Engineer: The target is an XRE family transcriptional regulator from Sphingomonadales.

Target sequence: MRLLTLVERHLKKHGVRPSRFGRVAAGDPRFVFDLRRGREPRATTITRVAGFITAADAQATNLPATSIMDARR

Starting binder sequence: QNLANLSRQQKKDLIDNGFDASEILIDVAENPSATSPAQRADALRVAREFLRRLREAGLGDIVRDILDEIREAAESNPLVARFYERLQ

Predicted complex (target, then binder):
């Protein structure tokens, strides 16, 4: 499965904006946009981003106190 | 300032700031009960300014990526849609 397919599935599943994903997973807000345009990332970057997706999916059930912000008002 | 002569690092910082400004704009629009109208107006003003700077720096492809991301968020949020129109 190509890295782009994994990334796009992750964004859709978690409702994450492409630039935020790129910043957090790859240190580059352009990462997803460059990947969509066909740029090939380095192998170490592929491994790091795939690892980030796996770890984020394992943690998806934990929503700590962020919901206590002014959403109740 | 002459934005055509930015260094590679200055362009990277401008790109990062442009995406940060757009993310703040989307976040304030999606959470209107958590923000004031003045905060939302400021977020729009800041996003417009960074898009202007990016255009002047010759980074029109970045502006397109930022606007496409805002447009995607606008599909499910009318206030984001209003801001998208103001950024065009």
């Amino acid at each position: 499965m190509r890295l782009l397919t994994l990334v796009e599935r992750h964004l859709k599943k978690h409702g994450v904006r492409p630039s935020r994903f790129g910043r957090v997973a790859a240190g580059d807000p352009r990462f997803v946009f460059d990947l969509r345009r066909g740029r090939e990332p380095r192998a170490t970057t592929i491994t790091r981003v795939a690892g980030f997706i796996t770890a984020a999916d394992a943690q998806a059930t934990n929503l700590p106190a962020t919901s206590i912000m002014d959403a109740r008002r | 300032q002459n934005l055509a002569n930015l260094s590679r690092q200055q362009k990277k910082d401008l790109i990062d700031n442009g995406f940060d400004a757009s993310e703040i704009l989307i976040d304030v629009a999606e959470n209107p009960s958590a923000t004031s109208p003045a905060q939302r107006a400021d977020a729009l003003r800041v996003a417009r300014e960074f898009l202007r700077r990016l255009r002047e720096a010759g980074l029109g492809d970045i502006v397109r990526d930022i606007l496409d991301e805002i447009r995607e968020a606008a599909e499910s949020n009318p206030l984001v849609a209003r801001f998208y129109e103001r950024l065009q």

Analyst: All structures and binding effects here are predictions from modelled interfaces, not measurements.

Engineer: What's the verdict on I15→D with D65→W in the binder?

Analyst: Strongly unfavourable, with much weaker predicted binding. In the binder's third helix, D65 lies against target F33 and forms a salt bridge with target R37, while I15, in the first helix, has no stable target contact. The variant cannot be placed reliably. Losing the salt bridge or disturbing the fold could be responsible, so the starting design remains the parent sequence.

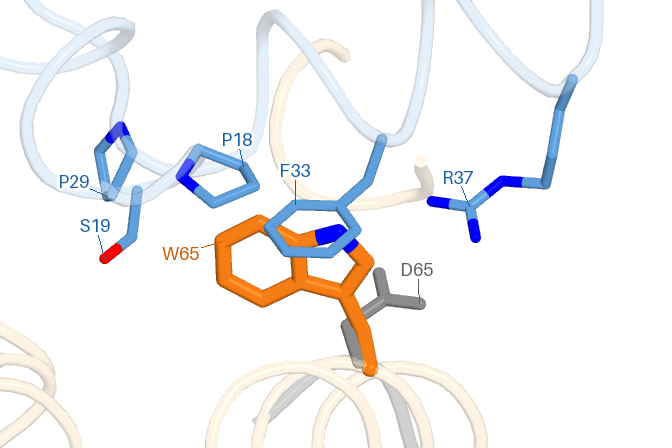
D65→W, overlaid on the earlier pose near target F33 and R37, with the old side chain gray, the new one orange and target residues blue. Dashes in these pictures mark polar contacts in a single prediction; the description keeps to bonds found in a majority of the models.

Engineer: Explain what D65→N with E69→V does to binding.

Analyst: The pair is predicted to impair it severely. Binder E69, one turn beyond D65, nestles among target R17, P18, S19 and F33, hydrogen-bonding to S19, including its backbone. Valine's side chain cannot make those bonds, and asparagine removes the charge facing target R37. No dependable pose emerges, and both mutations are dropped.

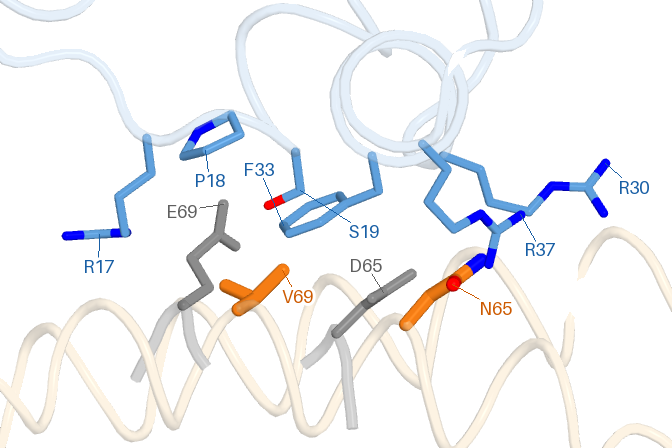
E69→V and D65→N with target R17, S19, F33 and R37.

Engineer: Might the variant with E23→Q and D65→F bind more poorly?

Analyst: Yes, poorer binding is expected. First-helix residue 23 trades its salt bridge with target R20 for hydrogen bonds to target R17 and S19. Binder F65 rests against target F33 and R37 without pairing charges, and binder D61 loses its bridge to target R30. Removing acids from this arginine-rich surface probably costs more than the new contacts repay. Neither mutation stays.

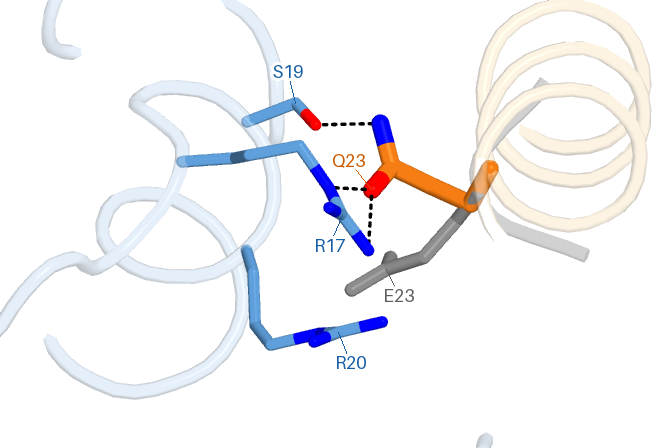
E23→Q with target R17, S19 and R20.

Engineer: What's the verdict on D42→R with P78→S?

Analyst: Favourable: predicted binding improves. These positions, in the binder's second and fourth helices, have no lasting target contact before or after. The contacts therefore don't explain the gain, and neither mutation can be credited alone. Both enter the parent sequence.

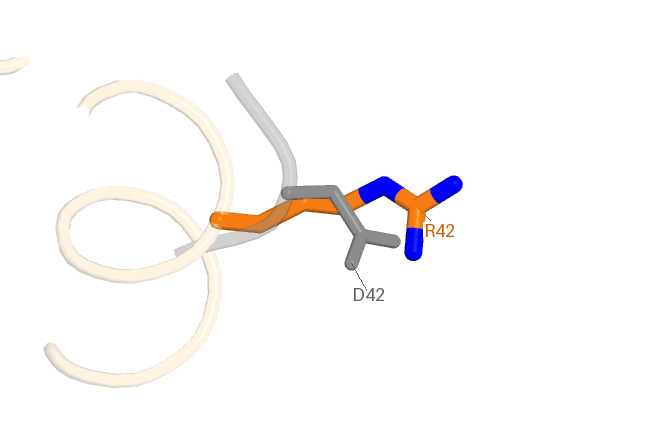
D42→R, with no target residue close enough to draw.

Engineer: Explain what E69→S with E72→R does to binding.

Analyst: Modelled binding is greatly impaired. Binder E69 holds the hydrogen bonds to target S19, and E72, further along the same helix, pairs with target R36. Serine may be too short for the former, and arginine would repel the latter, but the variant's placement is too uncertain to tell. The parent sequence stands.

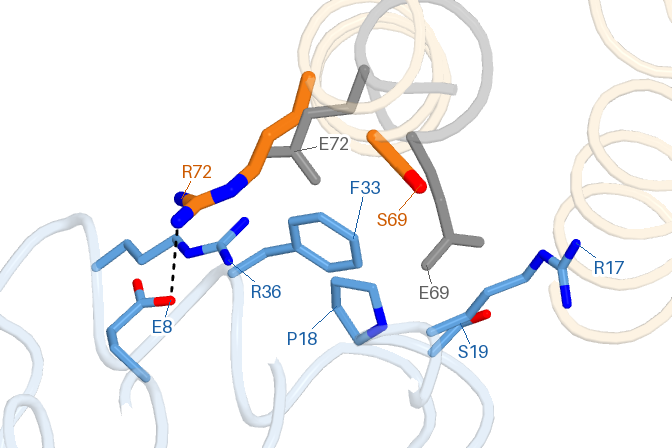
E69→S and E72→R with target R17, S19, F33 and R36.

Engineer: Might the D61→F variant bind more poorly?

Analyst: No; predicted binding is similar. The binder's third-helix aspartate forms a salt bridge with target R30, which phenylalanine only grazes. That bridge appears dispensable, but the ring brings no benefit, so D61 stays.

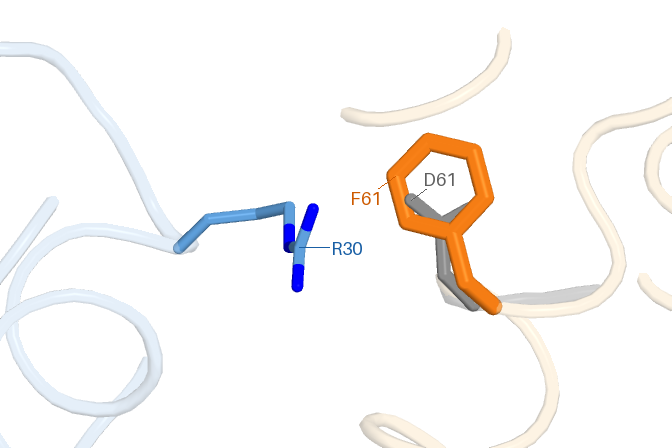
D61→F with target R30.

Engineer: What's the verdict on D16→L?

Analyst: Neutral, with computed binding essentially unchanged. Here the binder's first-helix D16 only brushes target R23 and P29. Leucine settles against P29, a suitable nonpolar partner, but apparently adds too little to matter. It isn't adopted.

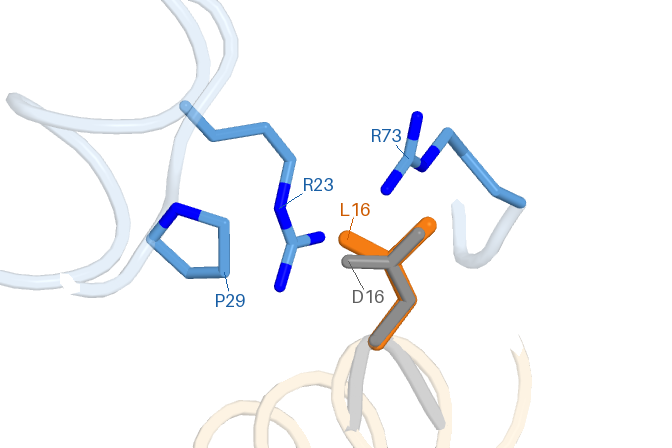
D16→L near target R23 and P29, with the old binder overlaid on the new pose.

Engineer: Explain what I62→S does to binding.

Analyst: It is predicted to enhance it. The binder's third-helix isoleucine leans against target R30, whereas serine hydrogen-bonds to it. Binder D61 loses its bridge to that arginine, and binder D65 comes near the like-charged target D34. A polar partner for R30 plausibly outweighs those changes. S62 joins the parent sequence.

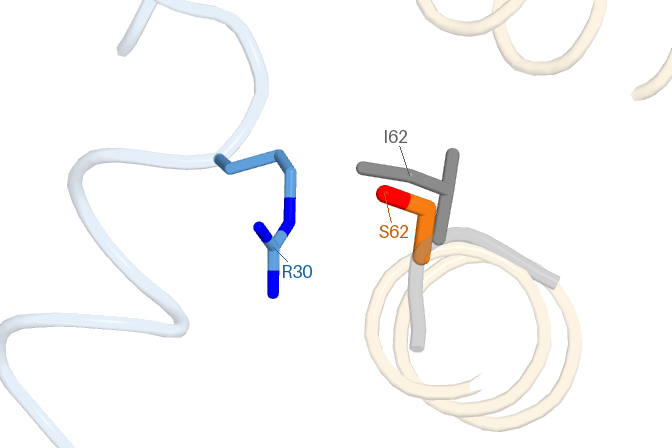
I62→S with target R30.

Engineer: Might the E69→K variant bind more poorly?

Analyst: Yes, far poorer binding is expected. Binder E69 hydrogen-bonds to target S19 beside target R17. Lysine cannot accept hydrogen bonds and would bring positive charge into a positive patch, which probably explains why no convincing pose is found. This time the loss belongs to position 69 alone, and the glutamate stays.

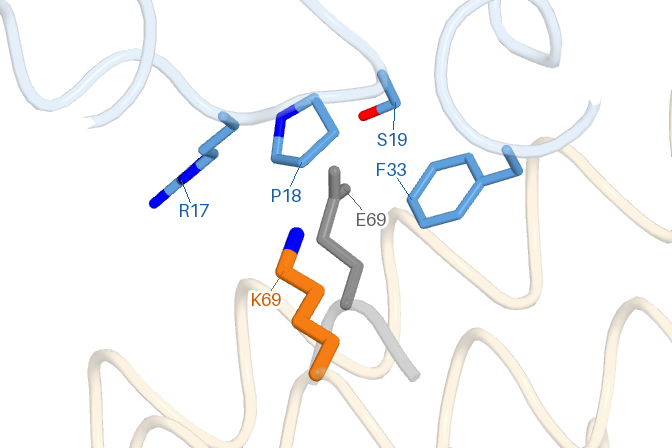
E69→K with target R17, P18, S19 and F33.

Engineer: What's the verdict on S62→L?

Analyst: Very unfavourable, with a large drop in predicted binding. Leucine touches target R30 but gives up serine's hydrogen bond. R30 also loses its contact with binder F19 and its salt bridge with binder D65, which moves away from target D34. Like isoleucine, leucine seems a poorer partner than serine, though the size of the drop isn't fully explained. S62 stays.

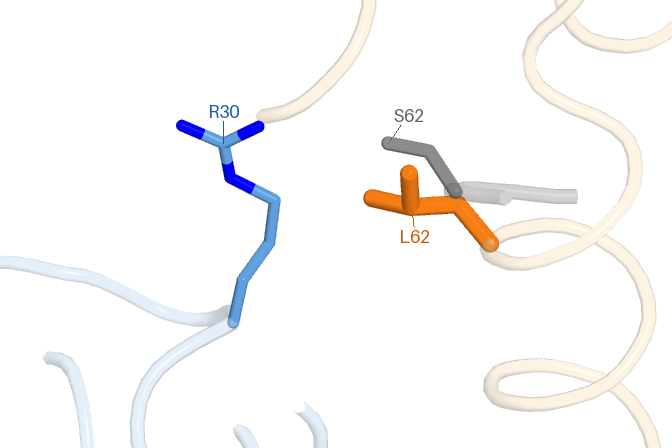
S62→L with target R30.

Engineer: Explain what E69→D does to binding.

Analyst: It leaves predicted binding about the same. Aspartate keeps the hydrogen bonds to target S19 and the contacts with target R17 and F33. It no longer reaches target P18, but binder E72 takes that over. A shorter acid seems sufficient, though without a gain the parent sequence keeps E69.

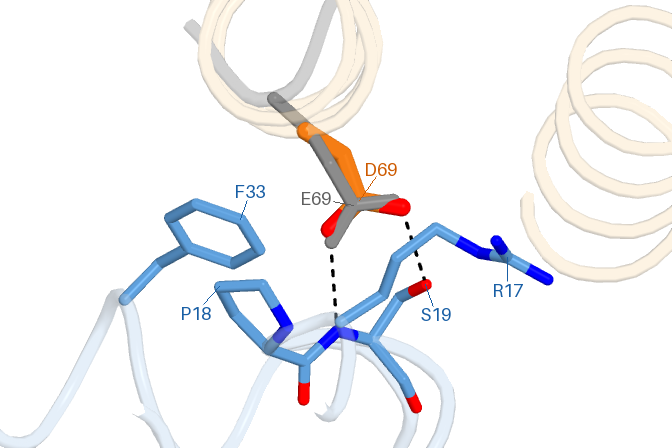
E69→D with target R17, P18, S19 and F33.

Engineer: Might the D20→G variant bind more poorly?

Analyst: No; similar binding is expected. Glycine removes a salt bridge from the binder's first helix to target R23, but binder E23 picks up that arginine, perhaps compensating. Binder D16 loses its backbone hydrogen bond to R23 and sits by target P29 and the like-charged D28, while binder F19 and D65 let go of target R30. With no net benefit, D20 stays.

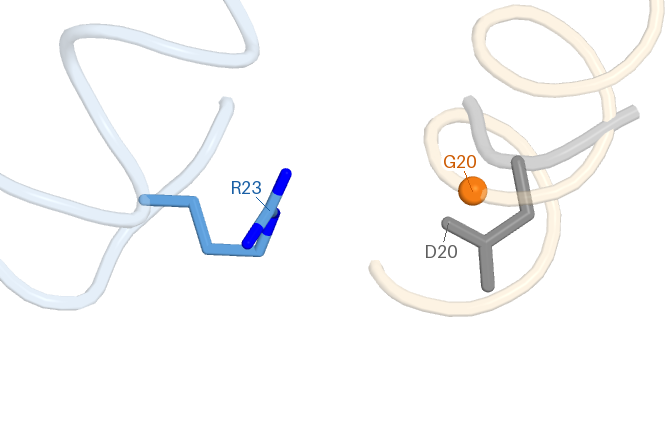
D20→G with target R23.

Engineer: What's the verdict on A81→R?

Analyst: Neutral: predicted binding hardly moves. Neither side chain at this position in the binder's fourth helix engages the target consistently, so the added charge probably has little to act on. It isn't carried forward.

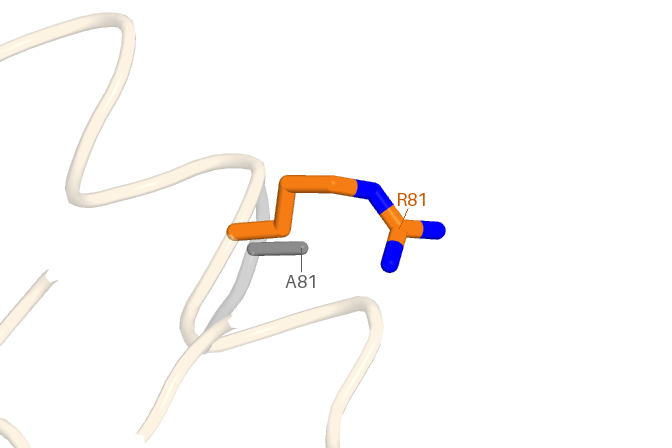
A81→R, with no target residue near enough to show.

Engineer: Explain what D16→L does now that the parent sequence carries S62.

Analyst: It impairs predicted binding. Leucine again meets target P29, but the backbone hydrogen bond between binder residue 16 and target R23 disappears. Binder D65 loses its bridge to target R30, while binder E23 gains one to target R17. D20→G loses the same bonds without penalty, so they don't fully explain this result. A mutation's effect can depend on its background, and D16 stays.

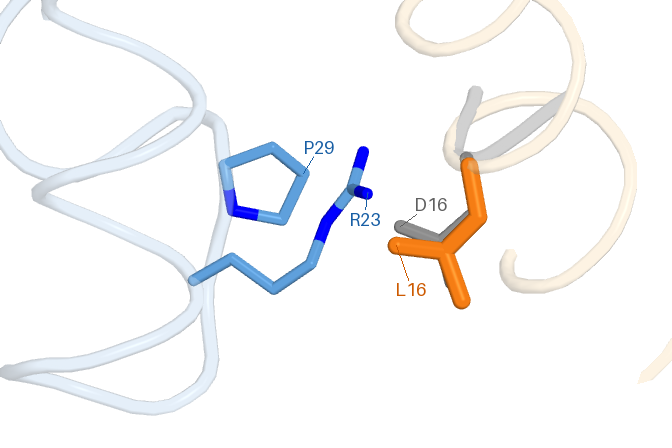
D16→L with target R23 and P29.

Engineer: Might the variant with S62→R and D68→Q bind more poorly?

Analyst: No; binding is predicted to be comparable. Binder R62 gains a salt bridge with target D34, but lies against target R30 and near R37, both positive. Binder F19 and D65 lose R30, and binder R64 moves away from R37. Third-helix residue 68 skims target F33 before and after, with glutamine also brushing target R36. Attraction and repulsion may cancel, and neither mutation is kept.

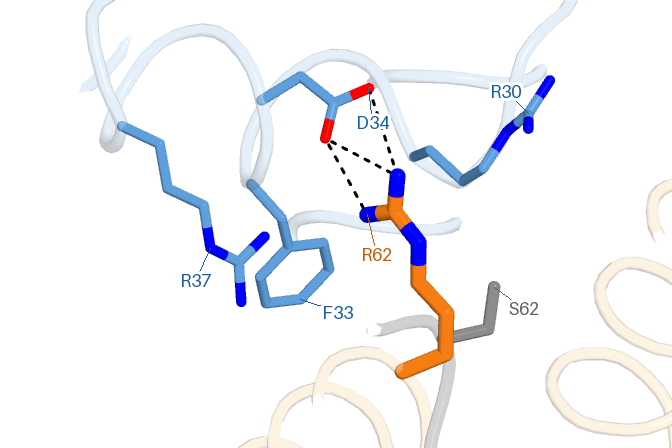
S62→R with target R30, F33, D34 and R37.

Engineer: What's the verdict on D68→E?

Analyst: Favourable, with stronger predicted binding. The binder's aspartate scarcely reaches target F33, whereas glutamate lies against it. The extra methylene probably supplies that contact while preserving a negative charge suited to this basic surface. E68 enters the parent sequence.

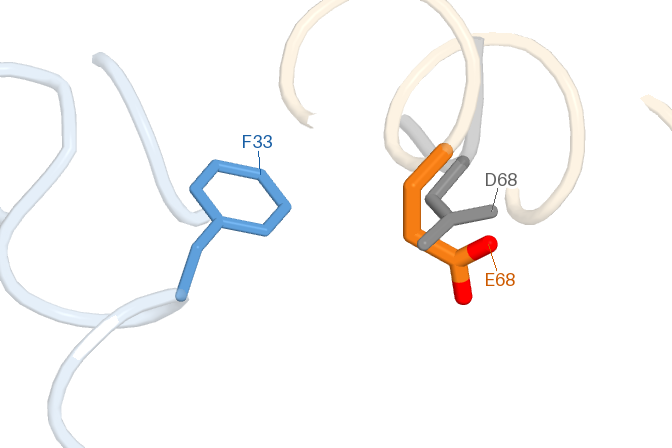
D68→E with target F33.

Engineer: Explain what E69→Q does to binding.

Analyst: It is expected to weaken it. Glutamine keeps the hydrogen bonds to target S19, though it fits less closely there, and still touches target R17, P18 and F33. Binder E23 also gains a hydrogen bond to S19. Since aspartate is tolerated and this similarly shaped amide falls short, the negative charge itself seems to matter. E69 stays.

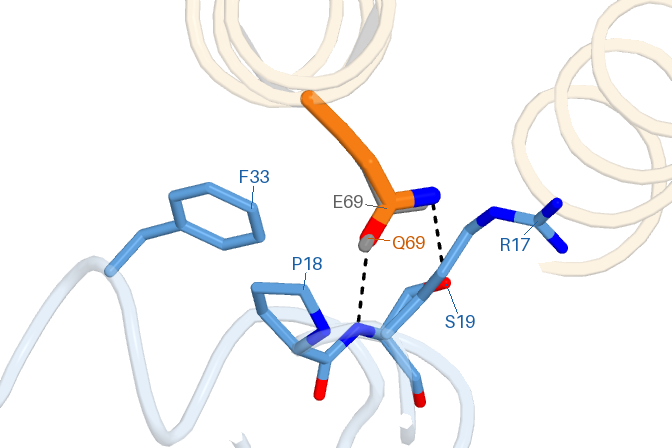
E69→Q with target R17, P18, S19 and F33.

Engineer: Might the D65→E variant bind more poorly?

Analyst: Yes, poorer binding is expected. Either acid bridges to target R30 and R37, touches target F33 and sits near target D34. Binder R64 loses its contact with R37, but also its unfavourable proximity to R30. These changes don't clearly explain the loss, though the longer side chain may fit less comfortably. D65 stays.

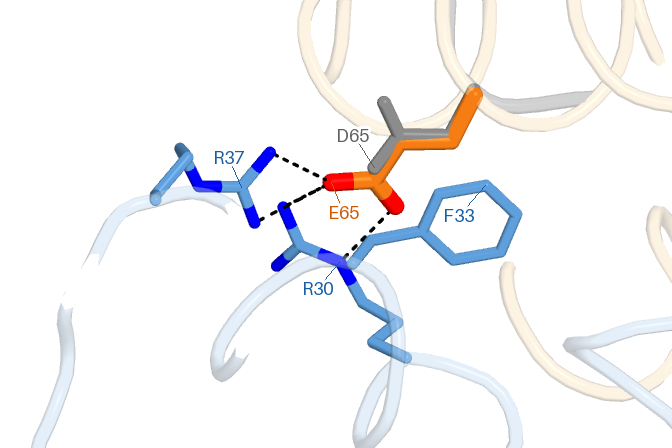
D65→E near target R30, F33 and R37, with the old binder overlaid on the new pose.

Engineer: Which design comes out best overall?

Analyst: The one carrying D42→R, I62→S, D68→E and P78→S. It has a confidently modelled interface and is predicted to bind far better than the starting design.

Final binder sequence: QNLANLSRQQKKDLIDNGFDASEILIDVAENPSATSPAQRARALRVAREFLRRLREAGLGDSVRDILEEIREAAESNSLVARFYERLQ

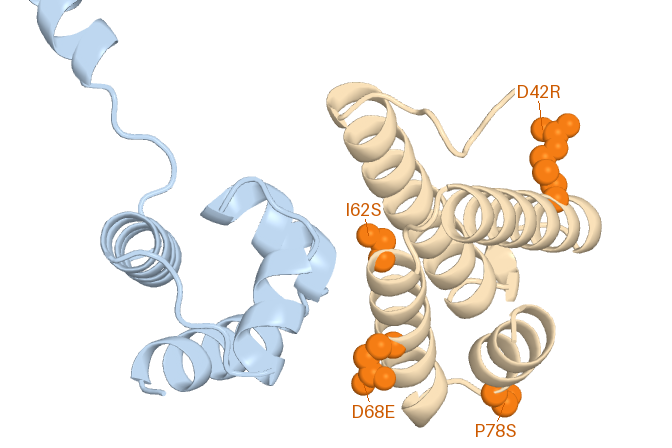
The final complex, with the target pale blue, the binder pale orange and side chains that differ from the start as orange spheres.

Engineer: What does this target want from a binder?

Analyst: The predictions favour acidic helices facing its arginines, with close contact around its F33. On the binder's third helix, position 69 needs glutamate or aspartate to hydrogen-bond with target S19. Position 65 does best as aspartate, bridging target R30 and R37. Glutamate at 68 reaches target F33, and E72 pairs with target R36. Serine is favoured at 62, although its hydrogen bond to target R30 isn't a steady feature of the final model.

On the binder's first helix, F19 lies against target S19, P29, R30 and F33. D16 and D20 engage target R23, E23 pairs with target R20, and I26, D27 and E30 meet target R17. Of these, D20 appears replaceable, while F19, I26, D27 and E30 are untested.

The predictions argue against removing or reversing the charge at 69, lengthening the acid at 65, or placing leucine or isoleucine at 62. Swapping a polar contact for a hydrophobic one, as at 16, 61 and 62, brings no predicted gain against this surface.